Engineer: What surface does this antibody Fv cover on its target, a DUF1076 domain-containing protein from Escherichia?

The target sequence: DNNYFQSVMAEHRENKTGNKILMEKINSCVFGTDSNHFSCPESFLTCPITLDTPANGVFMRNSQGAEICSLYDKDALVQLVETGGAHPLSREPITESMIMRKDECHFDTKREAFCCK

The starting Fv: VH: QVQLVQSGAEVKKPGASVKVSCKGSGYFFLTSIMHWVRQAPGQRLEWIGEIDVLERVARYNQKFKGRVTLTVDISASTAYMELSSLRSEDTAVYYCARSRRNYMWIAIWGQGTLVTVSS VL: DVVMTQSPLSLPVTPGEPASISCRSSQSLPNIGGNIPLNWYLQKPGQSPQLLIYGASRRYSGVPDRFSGSGSGTDFTLKISRVEAEDVGVYYCMQDLQLPFTFGQGTKVEIK

Here is the predicted structure of the unmutated complex.
Amino acid sequence: DNNYFQSVMAEHRENKTGNKILMEKINSCVFGTDSNHFSCPESFLTCPITLDTPANGVFMRNSQGAEICSLYDKDALVQLVETGGAHPLSREPITESMIMRKDECHFDTKREAFCCK
Amino acid sequence: QVQLVQSGAEVKKPGASVKVSCKGSGYFFLTSIMHWVRQAPGQRLEWIGEIDVLERVARYNQKFKGRVTLTVDISASTAYMELSSLRSEDTAVYYCARSRRNYMWIAIWGQGTLVTVSS
Amino acid sequence: DVVMTQSPLSLPVTPGEPASISCRSSQSLPNIGGNIPLNWYLQKPGQSPQLLIYGASRRYSGVPDRFSGSGSGTDFTLKISRVEAEDVGVYYCMQDLQLPFTFGQGTKVEIK
Repeated sequence: DNNYFQSVMAEHRENKTGNKILMEKINSCVFGTDSNHFSCPESFLTCPITLDTPANGVFMRNSQGAEICSLYDKDALVQLVETGGAHPLSREPITESMIMRKDECHFDTKREAFCCK
Repeated sequence: QVQLVQSGAEVKKPGASVKVSCKGSGYFFLTSIMHWVRQAPGQRLEWIGEIDVLERVARYNQKFKGRVTLTVDISASTAYMELSSLRSEDTAVYYCARSRRNYMWIAIWGQGTLVTVSS
Repeated sequence: DVVMTQSPLSLPVTPGEPASISCRSSQSLPNIGGNIPLNWYLQKPGQSPQLLIYGASRRYSGVPDRFSGSGSGTDFTLKISRVEAEDVGVYYCMQDLQLPFTFGQGTKVEIK
């Protein structure tokens, strides 16, 4: 079935393009955590994937459109995306709009969470 | 030092509803994902659902969707599970349990609330 | 749903001897970033469950080093190197890879 084959190939191309955009966003948002000082308890700097504090971090929203975000280990997040894994907290697909720059996020002491715009 | 204290045992008739409360410590409450898990007599633990306390977003085991509602009252540091259209098979000890938003594993459990459904 | 299957379901032990509990998942539990979504709990008689092991092999805070977890893919093991009287209860494995989270049937460890 030529129409079915073309549909499958088009879907495959779209998935690869989406992952490329997502990977580019992750790479552009990564920052070194060794020399950074965040006004928060250290337990908030634990990556939900690795359960350790990352050396190279990326903020990701906790769910689609959420103001709350968490710090992820860059390499673990890349591995998760490459394997087609779901968001570790929300179990949604991971999207480019969930990846946040360091300067878009701050620790909110009243909410006891990282928040992003 | 997070502790979870649940409301007392309940006896209900089939068709009724039950609402179980789970009070946690205030300043750790906002970082919580509150899970609900039940254990019927002689049976394994069964996950019912979870709610992110700060975002107030709940996710459910589809087995219970339509009959279970998870809510929180942040000012009271309390999570609630309401189960409706009760059946005798719902007789169980109901636990609330907490994972921290940045850690996915469930570590802190309430003492359990026995809910008995009998005709 | 991911089905978790434990063996044995009953494990009589003598204090001071080792114990081993098996857990098998119906789907592979992947290792992402060094973390495997497999946890072990102990429910002592009359008590709530307590976390022993997370990430398949990581001991939770305060858990004695006689407890260890291992495994990958679909096969996981909890070991107690020297069983103590306080270790009696029902042990459960649990997966947190996907919803719903699911538990094994439990393994009752008791002093013979």

Analyst: Mostly loops, with parts of helices and strands, mixing hydrophobic and charged side chains. The structures and all effects on binding come from computational prediction, not measurement. Numbering runs sequentially along each chain; H: and L: mark the binder's heavy and light chains, and target residues have no prefix. Each variant is compared with the template, the best design so far.

Engineer: H:Arg59 in CDR-H2 rests against Ser90 and hydrogen-bonds to its backbone. What does H:R59N do?

Analyst: The predicted effect is strongly negative, and the variant has no reliable pose. Asparagine is probably too short to reach that backbone.

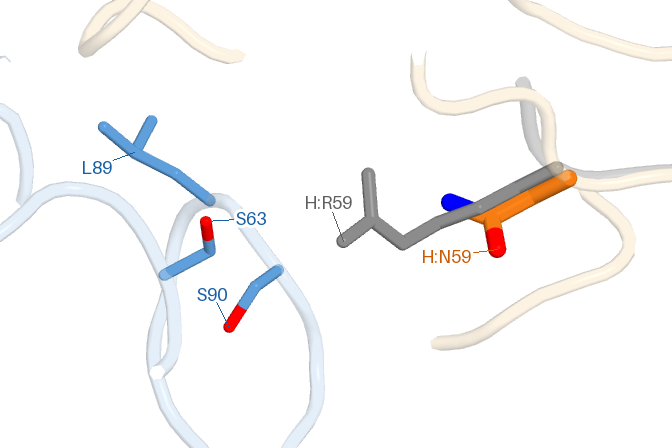
H:R59N overlaid on the template's pose near Ser63, Leu89 and Ser90, with the old side chain gray, the new one orange and target residues blue. Each close-up shows one of several predicted models, with close polar atoms joined by dashes; the text goes by what most predictions agree on, which may be fewer bonds.

Engineer: L:Ile32 in CDR-L1 sits against Ile49, Gln79 and Leu80. What about L:I32G?

Analyst: It has a large negative predicted effect, with no trustworthy pose. Glycine presumably leaves this largely hydrophobic patch uncovered and loosens the loop. The starting design remains the template.

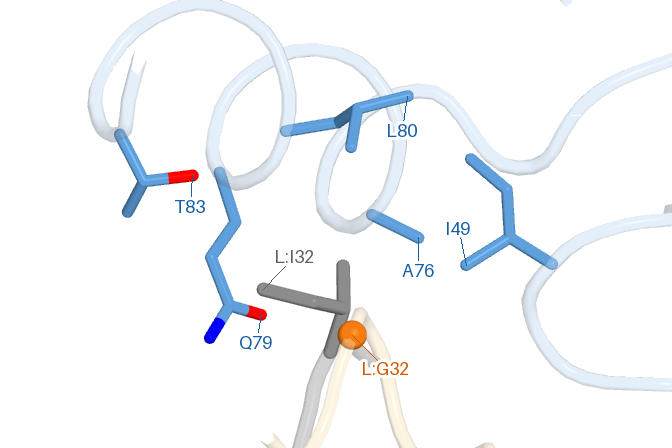
L:I32G overlaid on the template's pose near Ile49, Gln79 and Leu80.

Engineer: In CDR-L3, L:Leu99 lies against Arg91. How does L:L99F fare?

Analyst: The predicted effect is strongly positive, and this becomes the template. Phenylalanine keeps the contact, and its ring may suit arginine's flat, positively charged end. Elsewhere, H:Arg59 gains a salt bridge to Glu92, while L:Asn35 loses contact with Leu51.

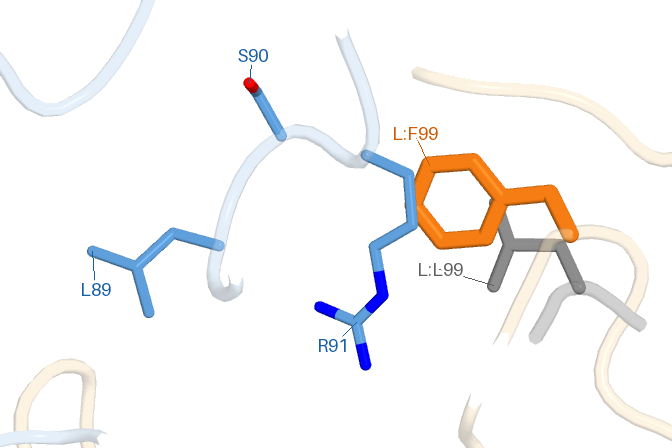
L:L99F with Leu89, Ser90 and Arg91.

Engineer: H:Met104 in CDR-H3 touches Pro88 and Leu89. What happens with H:M104P?

Analyst: Its predicted effect is positive, so it is carried forward. Proline only grazes Leu51, which doesn't explain the gain. It may hold the loop in a favorable shape.

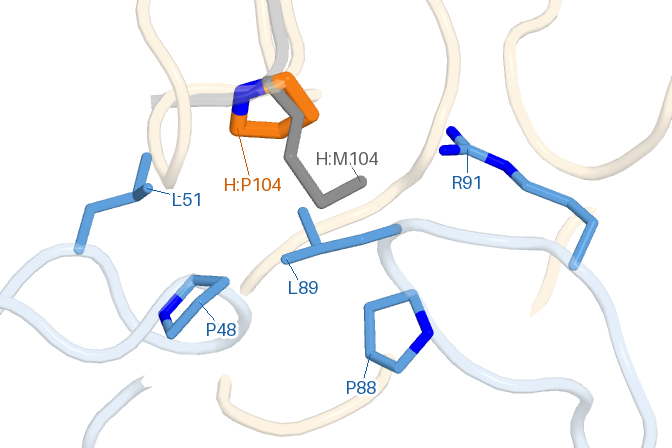
H:M104P with Pro48, Leu51, Pro88, Leu89 and Arg91.

Engineer: Its neighbor H:Tyr103 leans on Thr46 and hydrogen-bonds to it. And H:Y103Q?

Analyst: The prediction is negative, so tyrosine stays. Glutamine makes no lasting target contact, while H:Asn102 gains a hydrogen bond to the Phe44 backbone and loses contact with Pro48. This variant alone cannot show whether those changes cause the drop.

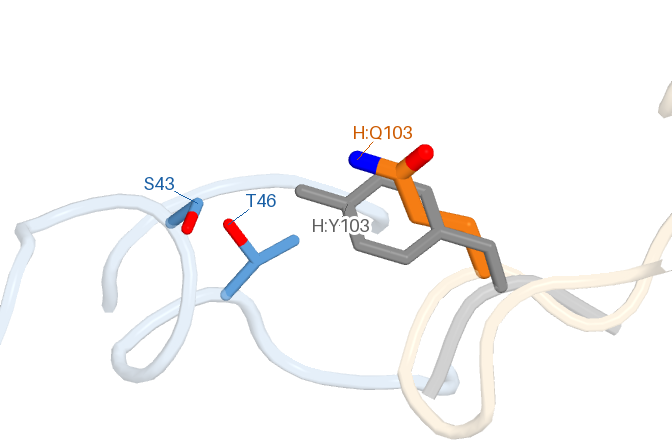
H:Y103Q with Ser43 and Thr46.

Engineer: H:Phe28 in CDR-H1 has no consistent contact with the target. What comes of H:F28S?

Analyst: A positive predicted effect, and the substitution joins the template. Serine hydrogen-bonds to Glu112. A small hydroxyl donor probably suits that carboxylate better than a bulky nonpolar ring does.

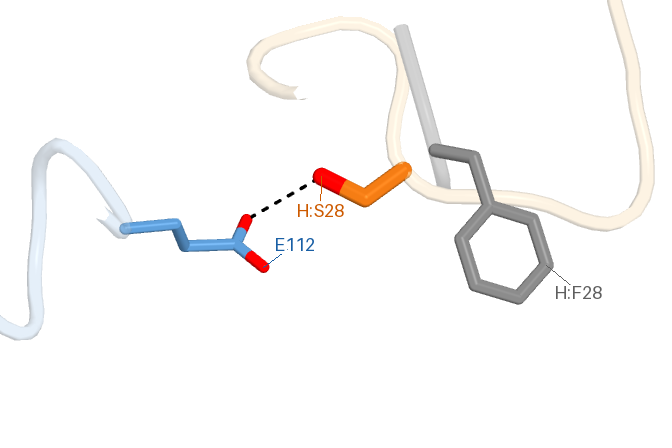
H:F28S with Glu112.

Engineer: H:Tyr103 now hydrogen-bonds to the Ser43 backbone as well as engaging Thr46. How about H:Y103H?

Analyst: The predicted effect is neutral, leaving the template unchanged. Histidine touches both residues and keeps the Thr46 hydrogen bond, so it may be a fair stand-in. H:Asn102 trades its Pro48 contact and Ser70 hydrogen bond for a bond to the Thr46 backbone, and L:Arg58 gains contact with Leu51.

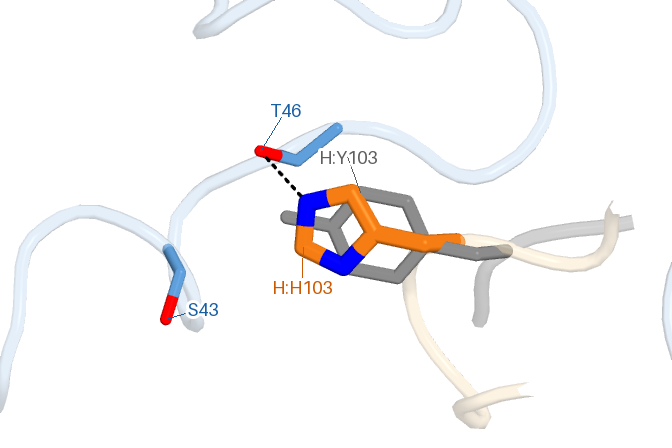
H:Y103H with Ser43 and Thr46.

Engineer: L:Phe101 in CDR-L3 presses against Arg91. What is predicted for L:F101Q?

Analyst: Essentially no change, and it is not kept. Glutamine only brushes Arg91, but L:Asp96 gains a salt bridge to that arginine, which may offset the lost packing.

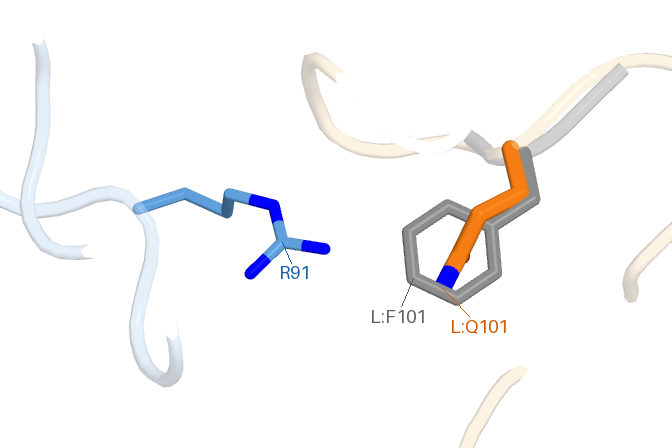
L:F101Q with Arg91.

Engineer: Back at H:Tyr103, with its bonds to Ser43 and Thr46, what does H:Y103S do?

Analyst: It comes out neutral in the prediction, so the template stands. Serine loses both bonds and just skims Leu51. Those bonds therefore seem dispensable here, and lost contacts alone don't explain the glutamine result, which comes from an earlier template.

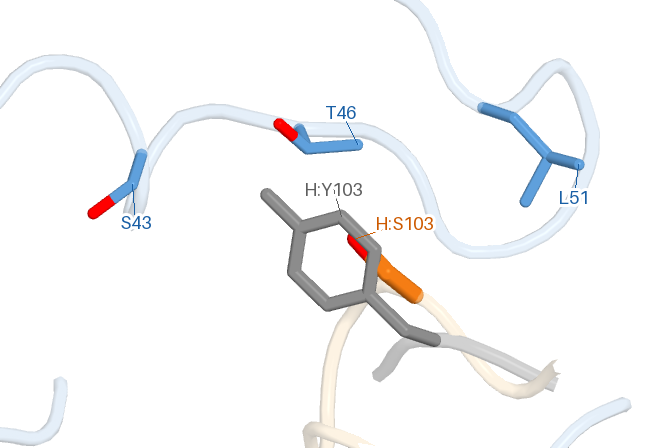
H:Y103S with Ser43, Thr46 and Leu51.

Engineer: L:Asn31 in CDR-L1 hydrogen-bonds to Gln79 through its own backbone. What about L:N31E?

Analyst: The predicted effect is neutral, and asparagine stays. Glutamate makes the same backbone bond, which is probably why the side chain matters little.

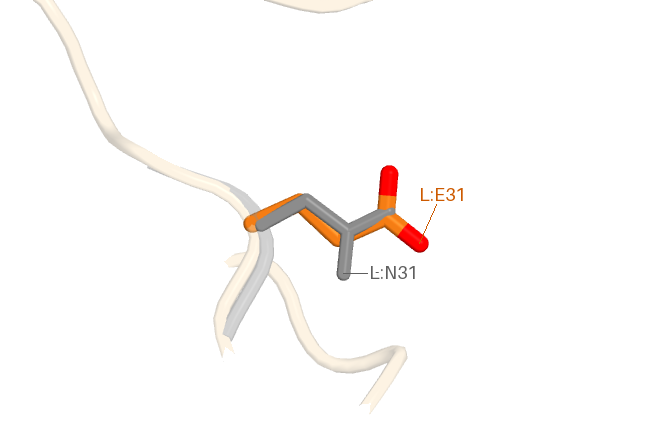
L:N31E, with no target residue near enough to be drawn.

Engineer: The backbone of L:Asp96 in CDR-L3 hydrogen-bonds to Arg91. How does L:D96N compare?

Analyst: Predicted binding is about level with the template, which stays. The bond survives, suggesting that the negative charge is not needed.

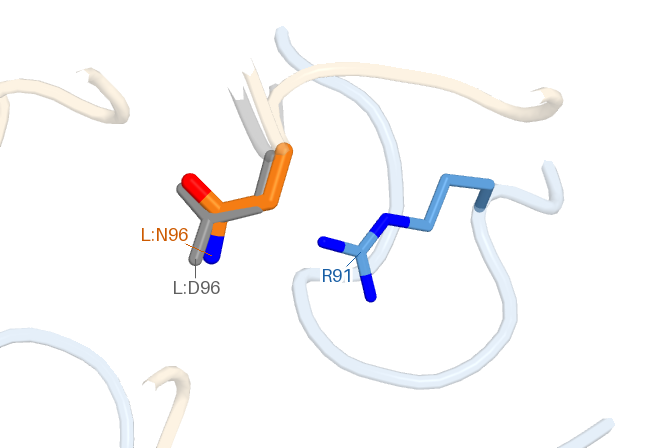
L:D96N with Arg91.

Engineer: H:Glu55 in CDR-H2 rests on Ile68. What follows from H:E55Y?

Analyst: A negative predicted effect, so glutamate is retained. Tyrosine touches Ala66 as well as Ile68, while H:Arg59 loses its Ser90 contact and gains a salt bridge to Glu92. The bulky ring may shift how CDR-H2 sits, costing more than the added contact offers.

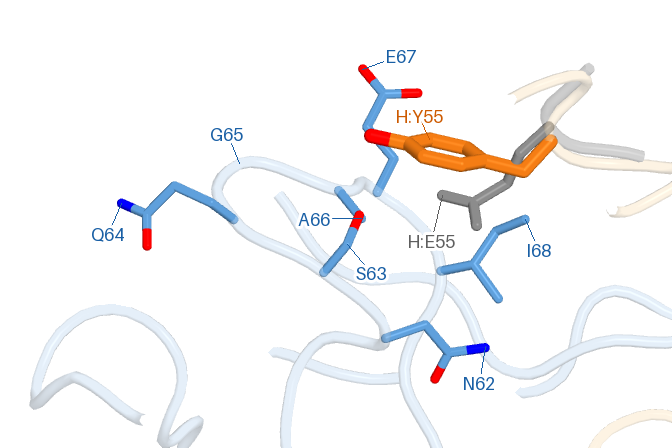
H:E55Y beside the target stretch from Asn62 to Ile68.

Engineer: Returning to L:Asp96 and its backbone bond to Arg91, what about L:D96E?

Analyst: Its predicted effect is neutral, and it is not adopted. The backbone bond persists with all three side chains, which likely explains the tolerance. The salt bridge from H:Arg59 to Glu92 appears here too, so it accompanies positive, negative and neutral outcomes alike.

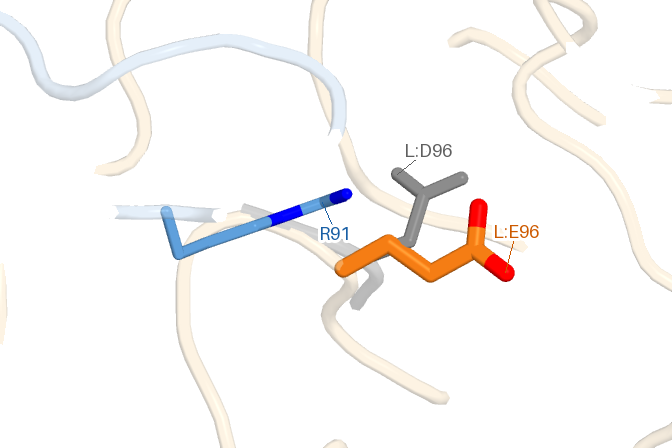
L:D96E with Arg91.

Engineer: The template's L:Phe99 lies against Arg91. What does L:F99Q do?

Analyst: Here the predicted effect is negative, and phenylalanine stays. Glutamine still touches Arg91, as leucine does. Since both rank below phenylalanine, the aromatic face probably matters, perhaps through a cation–π interaction.

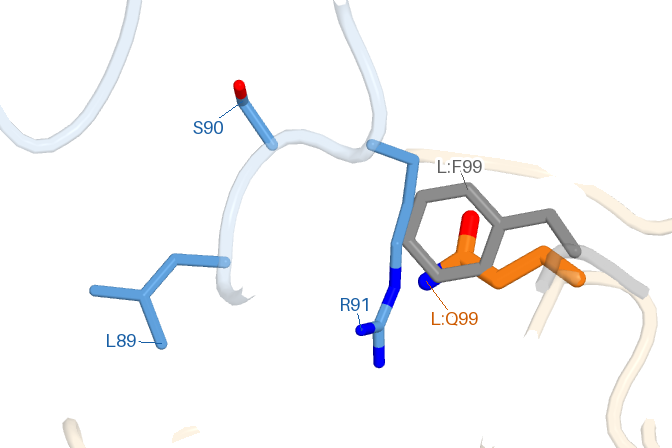
L:F99Q with Leu89, Ser90 and Arg91.

Engineer: L:Arg58 in CDR-L2 hydrogen-bonds to the Thr50 backbone. And L:R58N?

Analyst: No appreciable effect is predicted, so the template holds. Asparagine has no persistent target contact, suggesting that this bond contributes little.

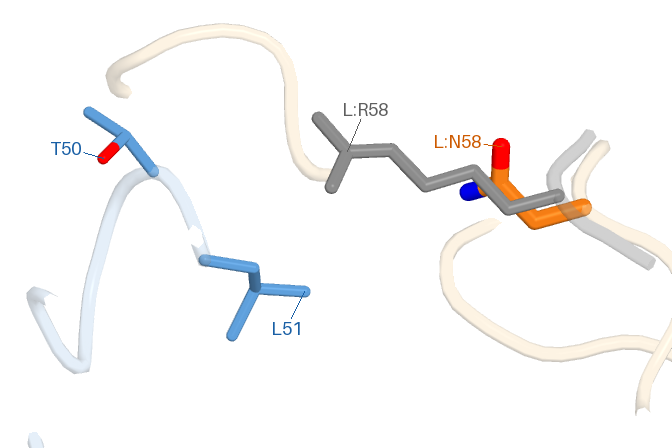
L:R58N with Thr50 and Leu51.

Engineer: Which design ranks highest overall?

Analyst: The one carrying L:L99F, H:M104P and H:F28S. It ranks far above the start in predicted binding, with a confidently modelled interface.

Its sequence: VH: QVQLVQSGAEVKKPGASVKVSCKGSGYSFLTSIMHWVRQAPGQRLEWIGEIDVLERVARYNQKFKGRVTLTVDISASTAYMELSSLRSEDTAVYYCARSRRNYPWIAIWGQGTLVTVSS VL: DVVMTQSPLSLPVTPGEPASISCRSSQSLPNIGGNIPLNWYLQKPGQSPQLLIYGASRRYSGVPDRFSGSGSGTDFTLKISRVEAEDVGVYYCMQDLQFPFTFGQGTKVEIK

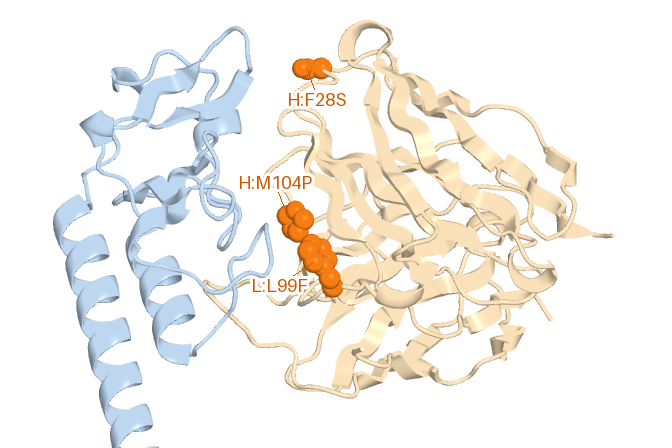
The whole final complex, with the target pale blue, the binder pale orange and side chains that differ from the start as orange spheres.

Engineer: So what does this target want from a binder?

Analyst: The predictions favor a hydrophobic side chain at L:32 against Ile49 and Leu80, a long arginine at H:59 beside Ser90, and an aromatic ring at L:99 against Arg91. They also favor proline at H:104, near Leu51, and a small hydrogen-bond donor at H:28 facing Glu112.

L:31 and L:96, which bond through their backbones, tolerate the substitutions tried, as do L:58 and L:101. H:103 accepts tyrosine, histidine or serine. The predictions argue against glycine at L:32, asparagine at H:59, tyrosine at H:55, and glutamine at either L:99 or H:103.